User: What surface of the target does this binder cover? The target is a bacterial SCP2 domain-containing protein, and the design is an 85-residue minibinder.

Target sequence: MTTKEIFNEMQKRMDGNPAKLAGIKAVYQFDISGADPGIYSVAIADGKGVVSEGTSASADITIAMASNDFADMVEGSLDSITAFMGGKLKVKGDMMLAMQLQSLIK

Starting binder: SKEEVEKLAIGIALTLAEPNEKKVKAHFEDVKKELKKVSEEERREAFKQVLDTLRKVKDEKKLKLYIRRFRKLMKDFGMEEVLNS

Computed backbone of the complex, before any changes:
Amino acid sequence: MTTKEIFNEMQKRMDGNPAKLAGIKAVYQFDISGADPGIYSVAIADGKGVVSEGTSASADITIAMASNDFADMVEGSLDSITAFMGGKLKVKGDMMLAMQLQSLIK
Amino acid sequence: SKEEVEKLAIGIALTLAEPNEKKVKAHFEDVKKELKKVSEEERREAFKQVLDTLRKVKDEKKLKLYIRRFRKLMKDFGMEEVLNS
Repeated sequence: MTTKEIFNEMQKRMDGNPAKLAGIKAVYQFDISGADPGIYSVAIADGKGVVSEGTSASADITIAMASNDFADMVEGSLDSITAFMGGKLKVKGDMMLAMQLQSLIK
Repeated sequence: SKEEVEKLAIGIALTLAEPNEKKVKAHFEDVKKELKKVSEEERREAFKQVLDTLRKVKDEKKLKLYIRRFRKLMKDFGMEEVLNS
């Protein structure tokens, strides 16, 4: 899947399952590098999530990853904790939001 | 360093929140290896940052799970007293 397709799918999943977003109020920024780069923002509040292209001035947490690694992580072939400890997944911002990350990308 | 402490705290927090029970033990062994590379003061600070974050968890069922996992990790380093502060 391309980076854009991954975020389009994430939008569809959030629209289809608002219960998974309950209790989340945050803006995630995803800085995707590499072969299929892009910056995407995911704003979550009140059981709704909205994916937008571009940076967000109100981002609470920034997730940085190369596109191939990001696709592998979303597809399940790259474990997210392994990616983080190995330096493929970089996290800057609120640790609580990092803990919620797995709900967002699965 | 502050950067190493923050990375360790995030790594611990991600491990506590791991939904796949079969992966938790392996991830804790990886985190333990990294914790052994830093000073006792840096380990204590990382644990404190994790605890401060856990105080924000509102889902009681998730909080109980995270505390149970975290206590086991801290016991391996003789720092279980951090939970009592």

Reply: It covers a mostly helical, nonpolar patch formed by target I81, F84, M85, M95, M96 and M99, with polar D79 and Q102 alongside. The binder lays its first helix across this patch, and its other three helices add contacts. Every structure and outcome here is computed rather than measured, so each verdict on binding is a prediction from a modeled interface.

User: What does the replacement A13L, in binder helix 1, do?

Reply: A13L outperforms the starting design in silico and becomes the parent sequence. Like alanine, leucine rests against target M95 and M99, but it probably fills the space between them more fully. Nearby, binder E6 now meets target M95, while binder L14 loses touch with target A98.

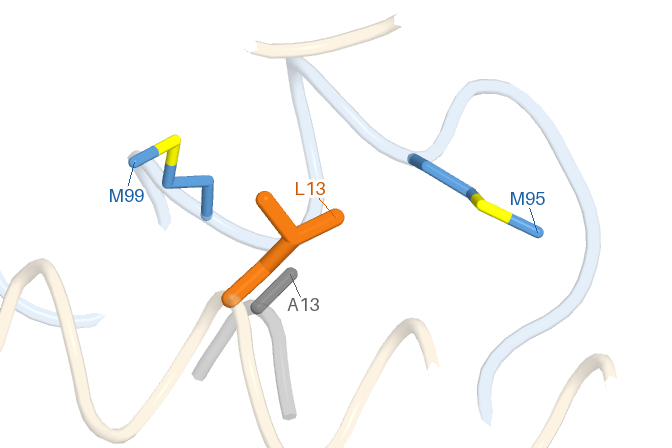
A13L is shown with the old side chain in gray, the new one in orange, and target M95 and M99 in blue. Here and below, any dashes link polar atoms that lie close in one sampled model; a bond that most other predictions lack is treated as absent in the text.

User: And A17L, one turn along that helix?

Reply: A17L underperforms in silico and is dropped. Alanine lies against target M99, whereas leucine yields no reliable model of the complex. Crowding is plausible, though there are no contacts to confirm it.

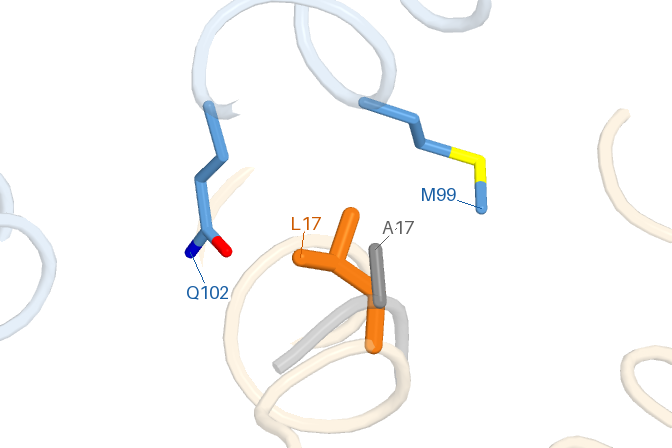
A17L is shown beside target M99 and Q102.

User: How does L14H, also in helix 1, fare?

Reply: It is predicted to be severely damaging, so leucine stays. L14 touches target I81 and F84 and has a backbone hydrogen bond to target Q102. With histidine the binder's placement is uncertain, perhaps because a polar ring suits this greasy site poorly.

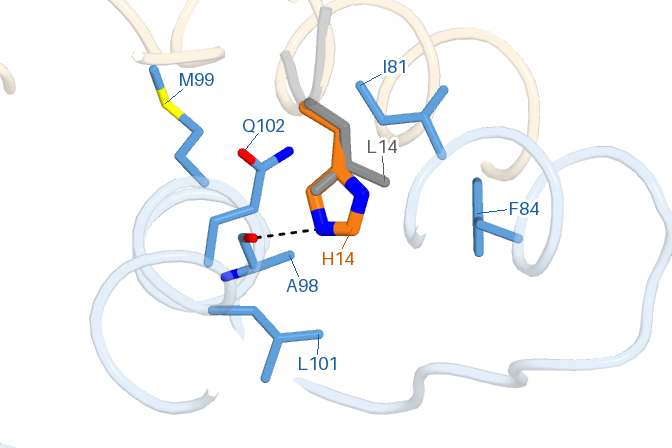
L14H appears among target residues including I81, F84 and Q102.

User: What about L13F?

Reply: L13F underperforms by a wide margin in silico and is discarded. Leucine nestles against target M95 and M99, but phenylalanine gives no dependable bound arrangement. Its rigid ring may be too bulky for that space.

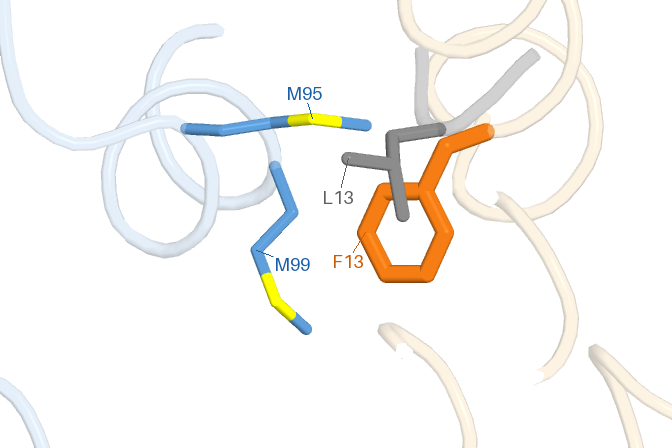
L13F is drawn with target M95 and M99.

User: What happens with L14V?

Reply: This replacement is predicted to be damaging and is not kept. Valine touches target I81 and Q102, but leucine's contact with target F84 and the backbone hydrogen bond are gone. The shorter reach probably costs more than is gained by binder E18 no longer sitting near the like-charged target D79.

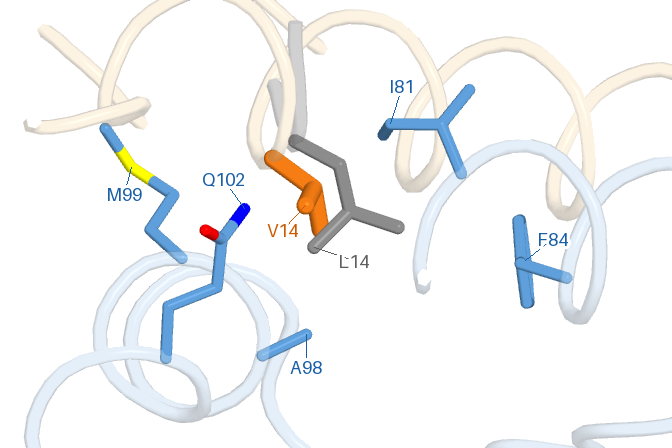
L14V is shown near target I81, F84 and Q102.

User: How does the round with E34M, in helix 2, go?

Reply: E34M is predicted to be tolerated, with no real gain, so the parent sequence keeps glutamate. Both side chains lean on target M85, and making that contact more hydrophobic appears to add nothing.

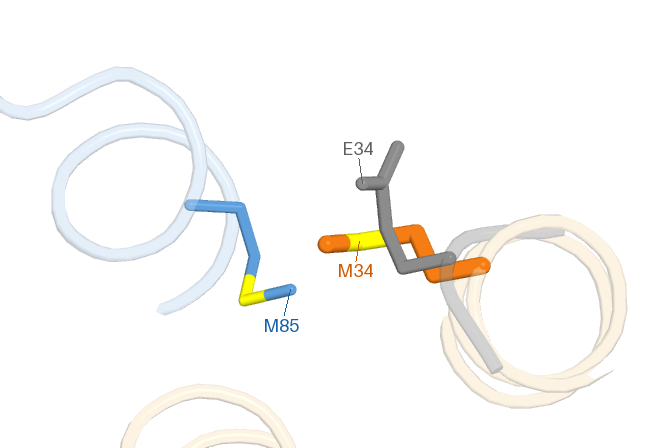
E34M appears beside target M85.

User: And Y66F, in helix 4?

Reply: Y66F roughly matches the parent sequence in silico and is not adopted. Either ring meets target M99, which suggests that the tyrosine hydroxyl contributes little.

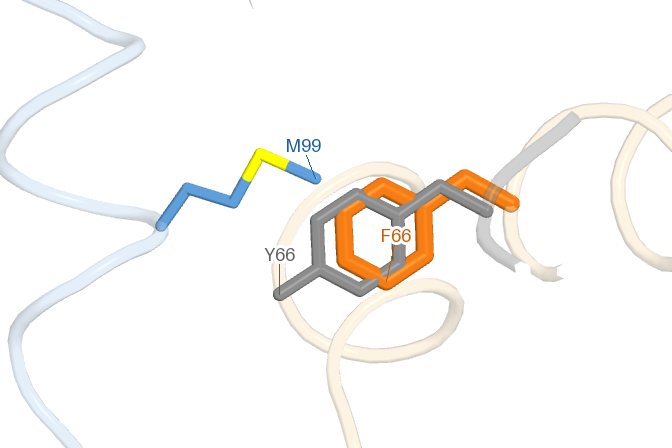
Y66F is drawn with target M99.

User: What does L54W do in helix 3?

Reply: It is predicted to be highly damaging, and L54 remains. Leucine contacts target M99 in the parent sequence, while the tryptophan variant cannot be placed with confidence. The much larger side chain may disturb the interface or the binder's own helix packing.

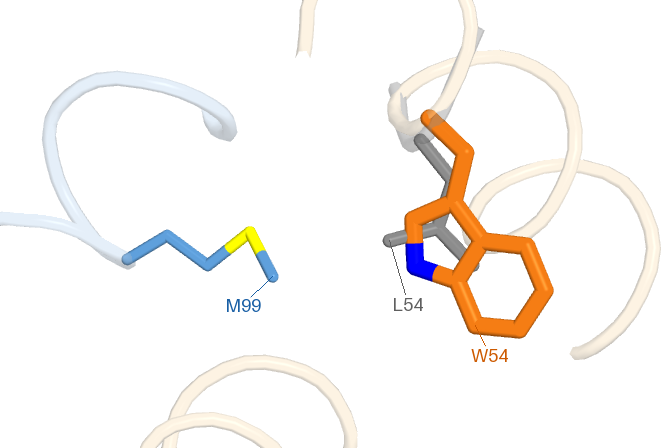
L54W is shown next to target M99.

User: What about Y66A?

Reply: Y66A is predicted to be tolerated, though without an advantage it is not carried forward. Alanine gives up the ring's contact with target M99, and binder H27 picks up one with target T82. Together with Y66F, this suggests the ring is dispensable.

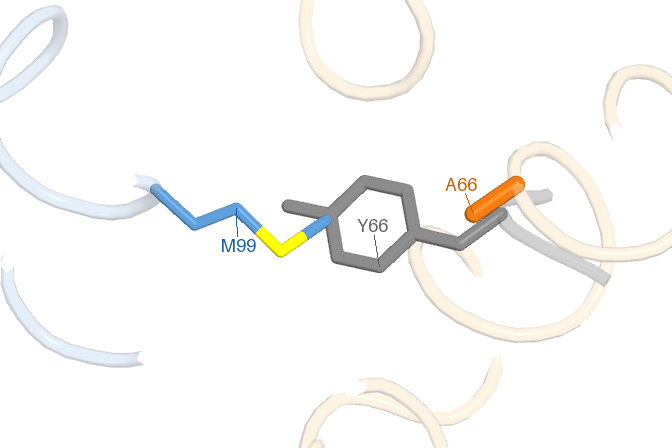
Y66A appears with target M99.

User: How does L13Y compare?

Reply: In silico, L13Y greatly underperforms the parent sequence and is set aside. Leucine's fit against target M95 and M99 gives way to an uncertain complex. As with phenylalanine, the likely problem is too little room for a ring.

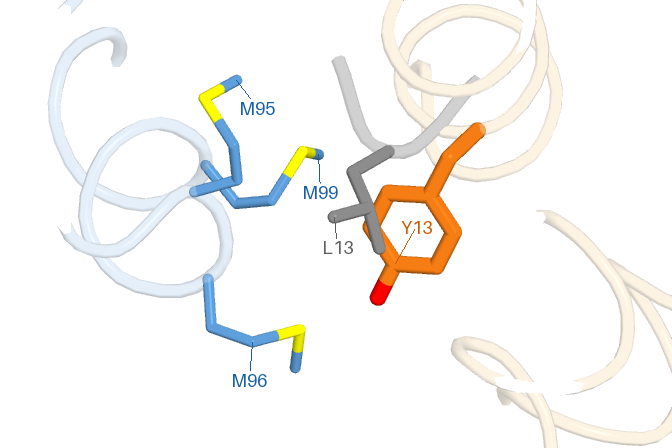
L13Y is shown with target M95, M96 and M99.

User: And L14M?

Reply: L14M is predicted to be strongly advantageous and joins A13L in the parent sequence. Methionine keeps leucine's contacts with target I81 and F84 and adds target S80, though the backbone hydrogen bond to target Q102 is lost. Binder H27 also gains target T82. A long, flexible, nonpolar chain probably follows this surface better than branched leucine, short valine or polar histidine.

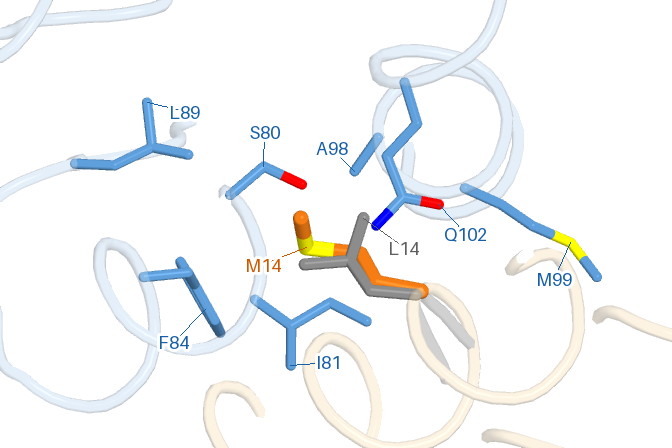
L14M is drawn among target residues including S80, I81, F84 and Q102.

User: What does L13I do?

Reply: It underperforms sharply in silico, so leucine is retained. Both isomers touch target M95 and M99, so the contacts do not explain the drop. Isoleucine branches closer to the backbone, which may fit this helical site less well.

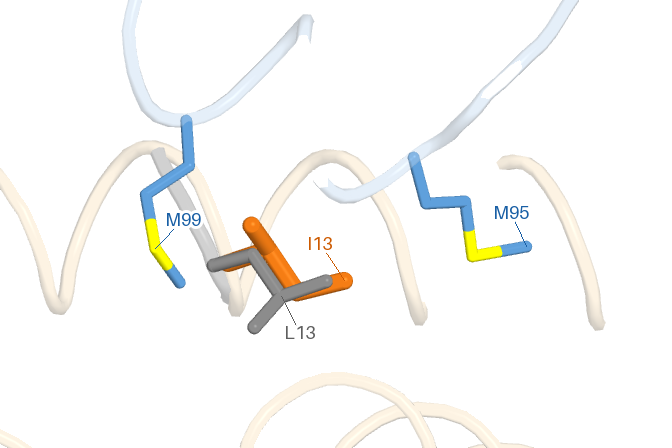
L13I appears beside target M95 and M99.

User: How about K7G, early in helix 1?

Reply: K7G is predicted to be very damaging and is dropped. Lysine lies along target F84 and M85 and hydrogen bonds to the backbone of M85, whereas glycine only grazes the pair. Losing those interactions is the likely cause, and glycine may also loosen the helix.

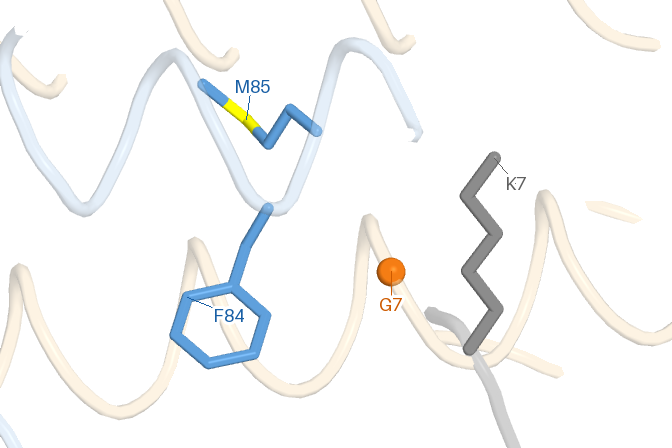
K7G is shown with target F84 and M85.

User: What happens in the round with L13A?

Reply: Returning to alanine underperforms in silico, and L13 stays. Alanine still reaches target M95 and M99, and binder M14 gains target A98, but binder E6 and H27 lose target M95 and T82, respectively. This supports the idea that alanine underfills the site.

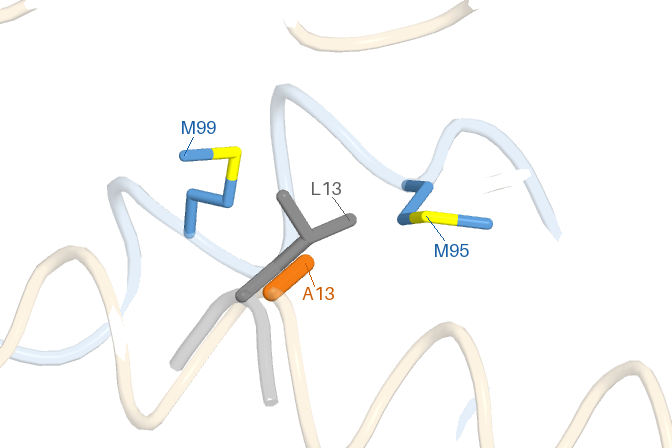
L13A is drawn next to target M95 and M99.

User: And T15A, in helix 1?

Reply: T15A is predicted to be damaging, so threonine is kept. Either residue only brushes target I81, so direct contact does not account for the result. The effect may be indirect, since binder H27 loses target T82 while binder M14 gains a backbone hydrogen bond to target Q102.

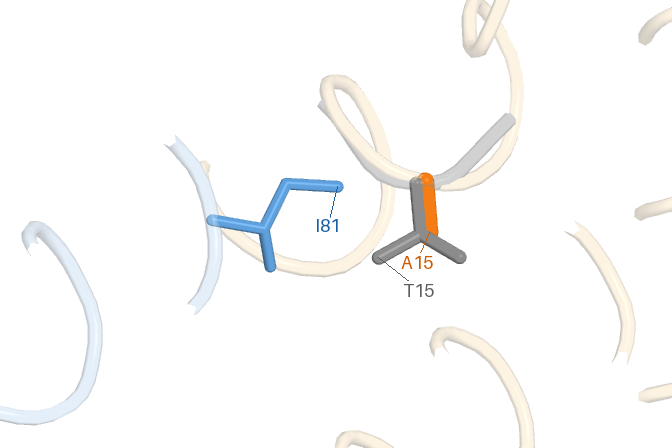
T15A appears near target I81.

User: What about I10G, in the same helix?

Reply: I10G underperforms the parent sequence in silico and is not kept. Isoleucine bridges target F84 and M95, which glycine hardly reaches. Binder E6 and A9 also lose target M95, and binder K7 loses target F84. Binder M14 gains a contact with target M95, apparently too little to compensate.

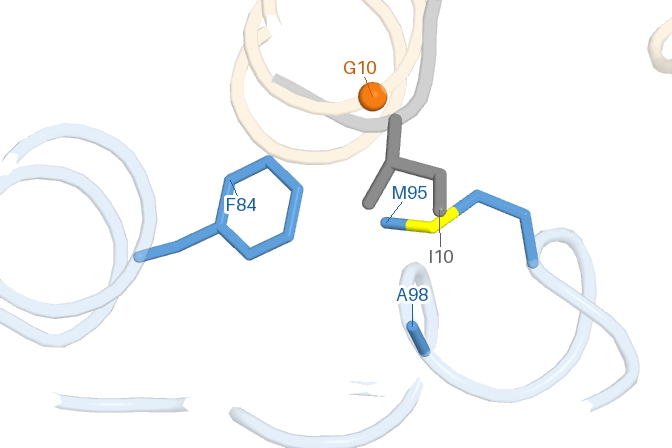
I10G is shown with target F84, M95 and A98.

User: How does V31I, in helix 2, fare?

Reply: V31I is predicted to be advantageous and enters the parent sequence. Neither side chain makes a lasting contact with the target, so the contacts offer no explanation. The extra methyl group might improve packing within the binder.

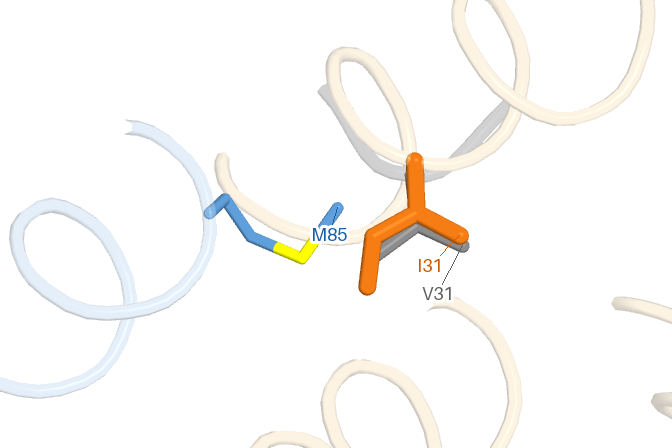
V31I is drawn with target M85.

User: Which design is best overall?

Reply: The one carrying A13L, L14M and V31I, which far outperforms the starting design in silico and has a confidently modeled interface.

Final binder: SKEEVEKLAIGILMTLAEPNEKKVKAHFEDIKKELKKVSEEERREAFKQVLDTLRKVKDEKKLKLYIRRFRKLMKDFGMEEVLNS

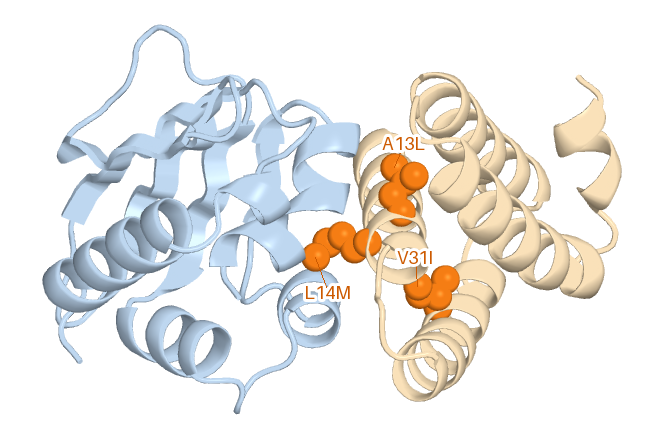
The whole final complex shows the target in pale blue, the binder in pale orange, and the side chains that differ from the start as orange spheres.

User: So what does this target want from a binder?

Reply: The predictions favor a helix whose nonpolar side chains closely fit the target's methionine-rich patch. On the binder, that means leucine at 13 against target M95 and M99, methionine at 14 against target S80, I81 and F84, and isoleucine at 10 spanning target F84 and M95. Lysine at 7 supplies both packing and a hydrogen bond to the target backbone. Binder T15 and I31 are also favored, for less clear reasons, while positions 34 and 66 accept the replacements tried.

The predictions disfavor aromatic rings, isoleucine or alanine at binder position 13, histidine or valine at 14, glycine at 7 or 10, and the added bulk of leucine at 17 or tryptophan at 54. Hydrophobicity alone appears insufficient here, because a side chain's length and branching must also suit its site.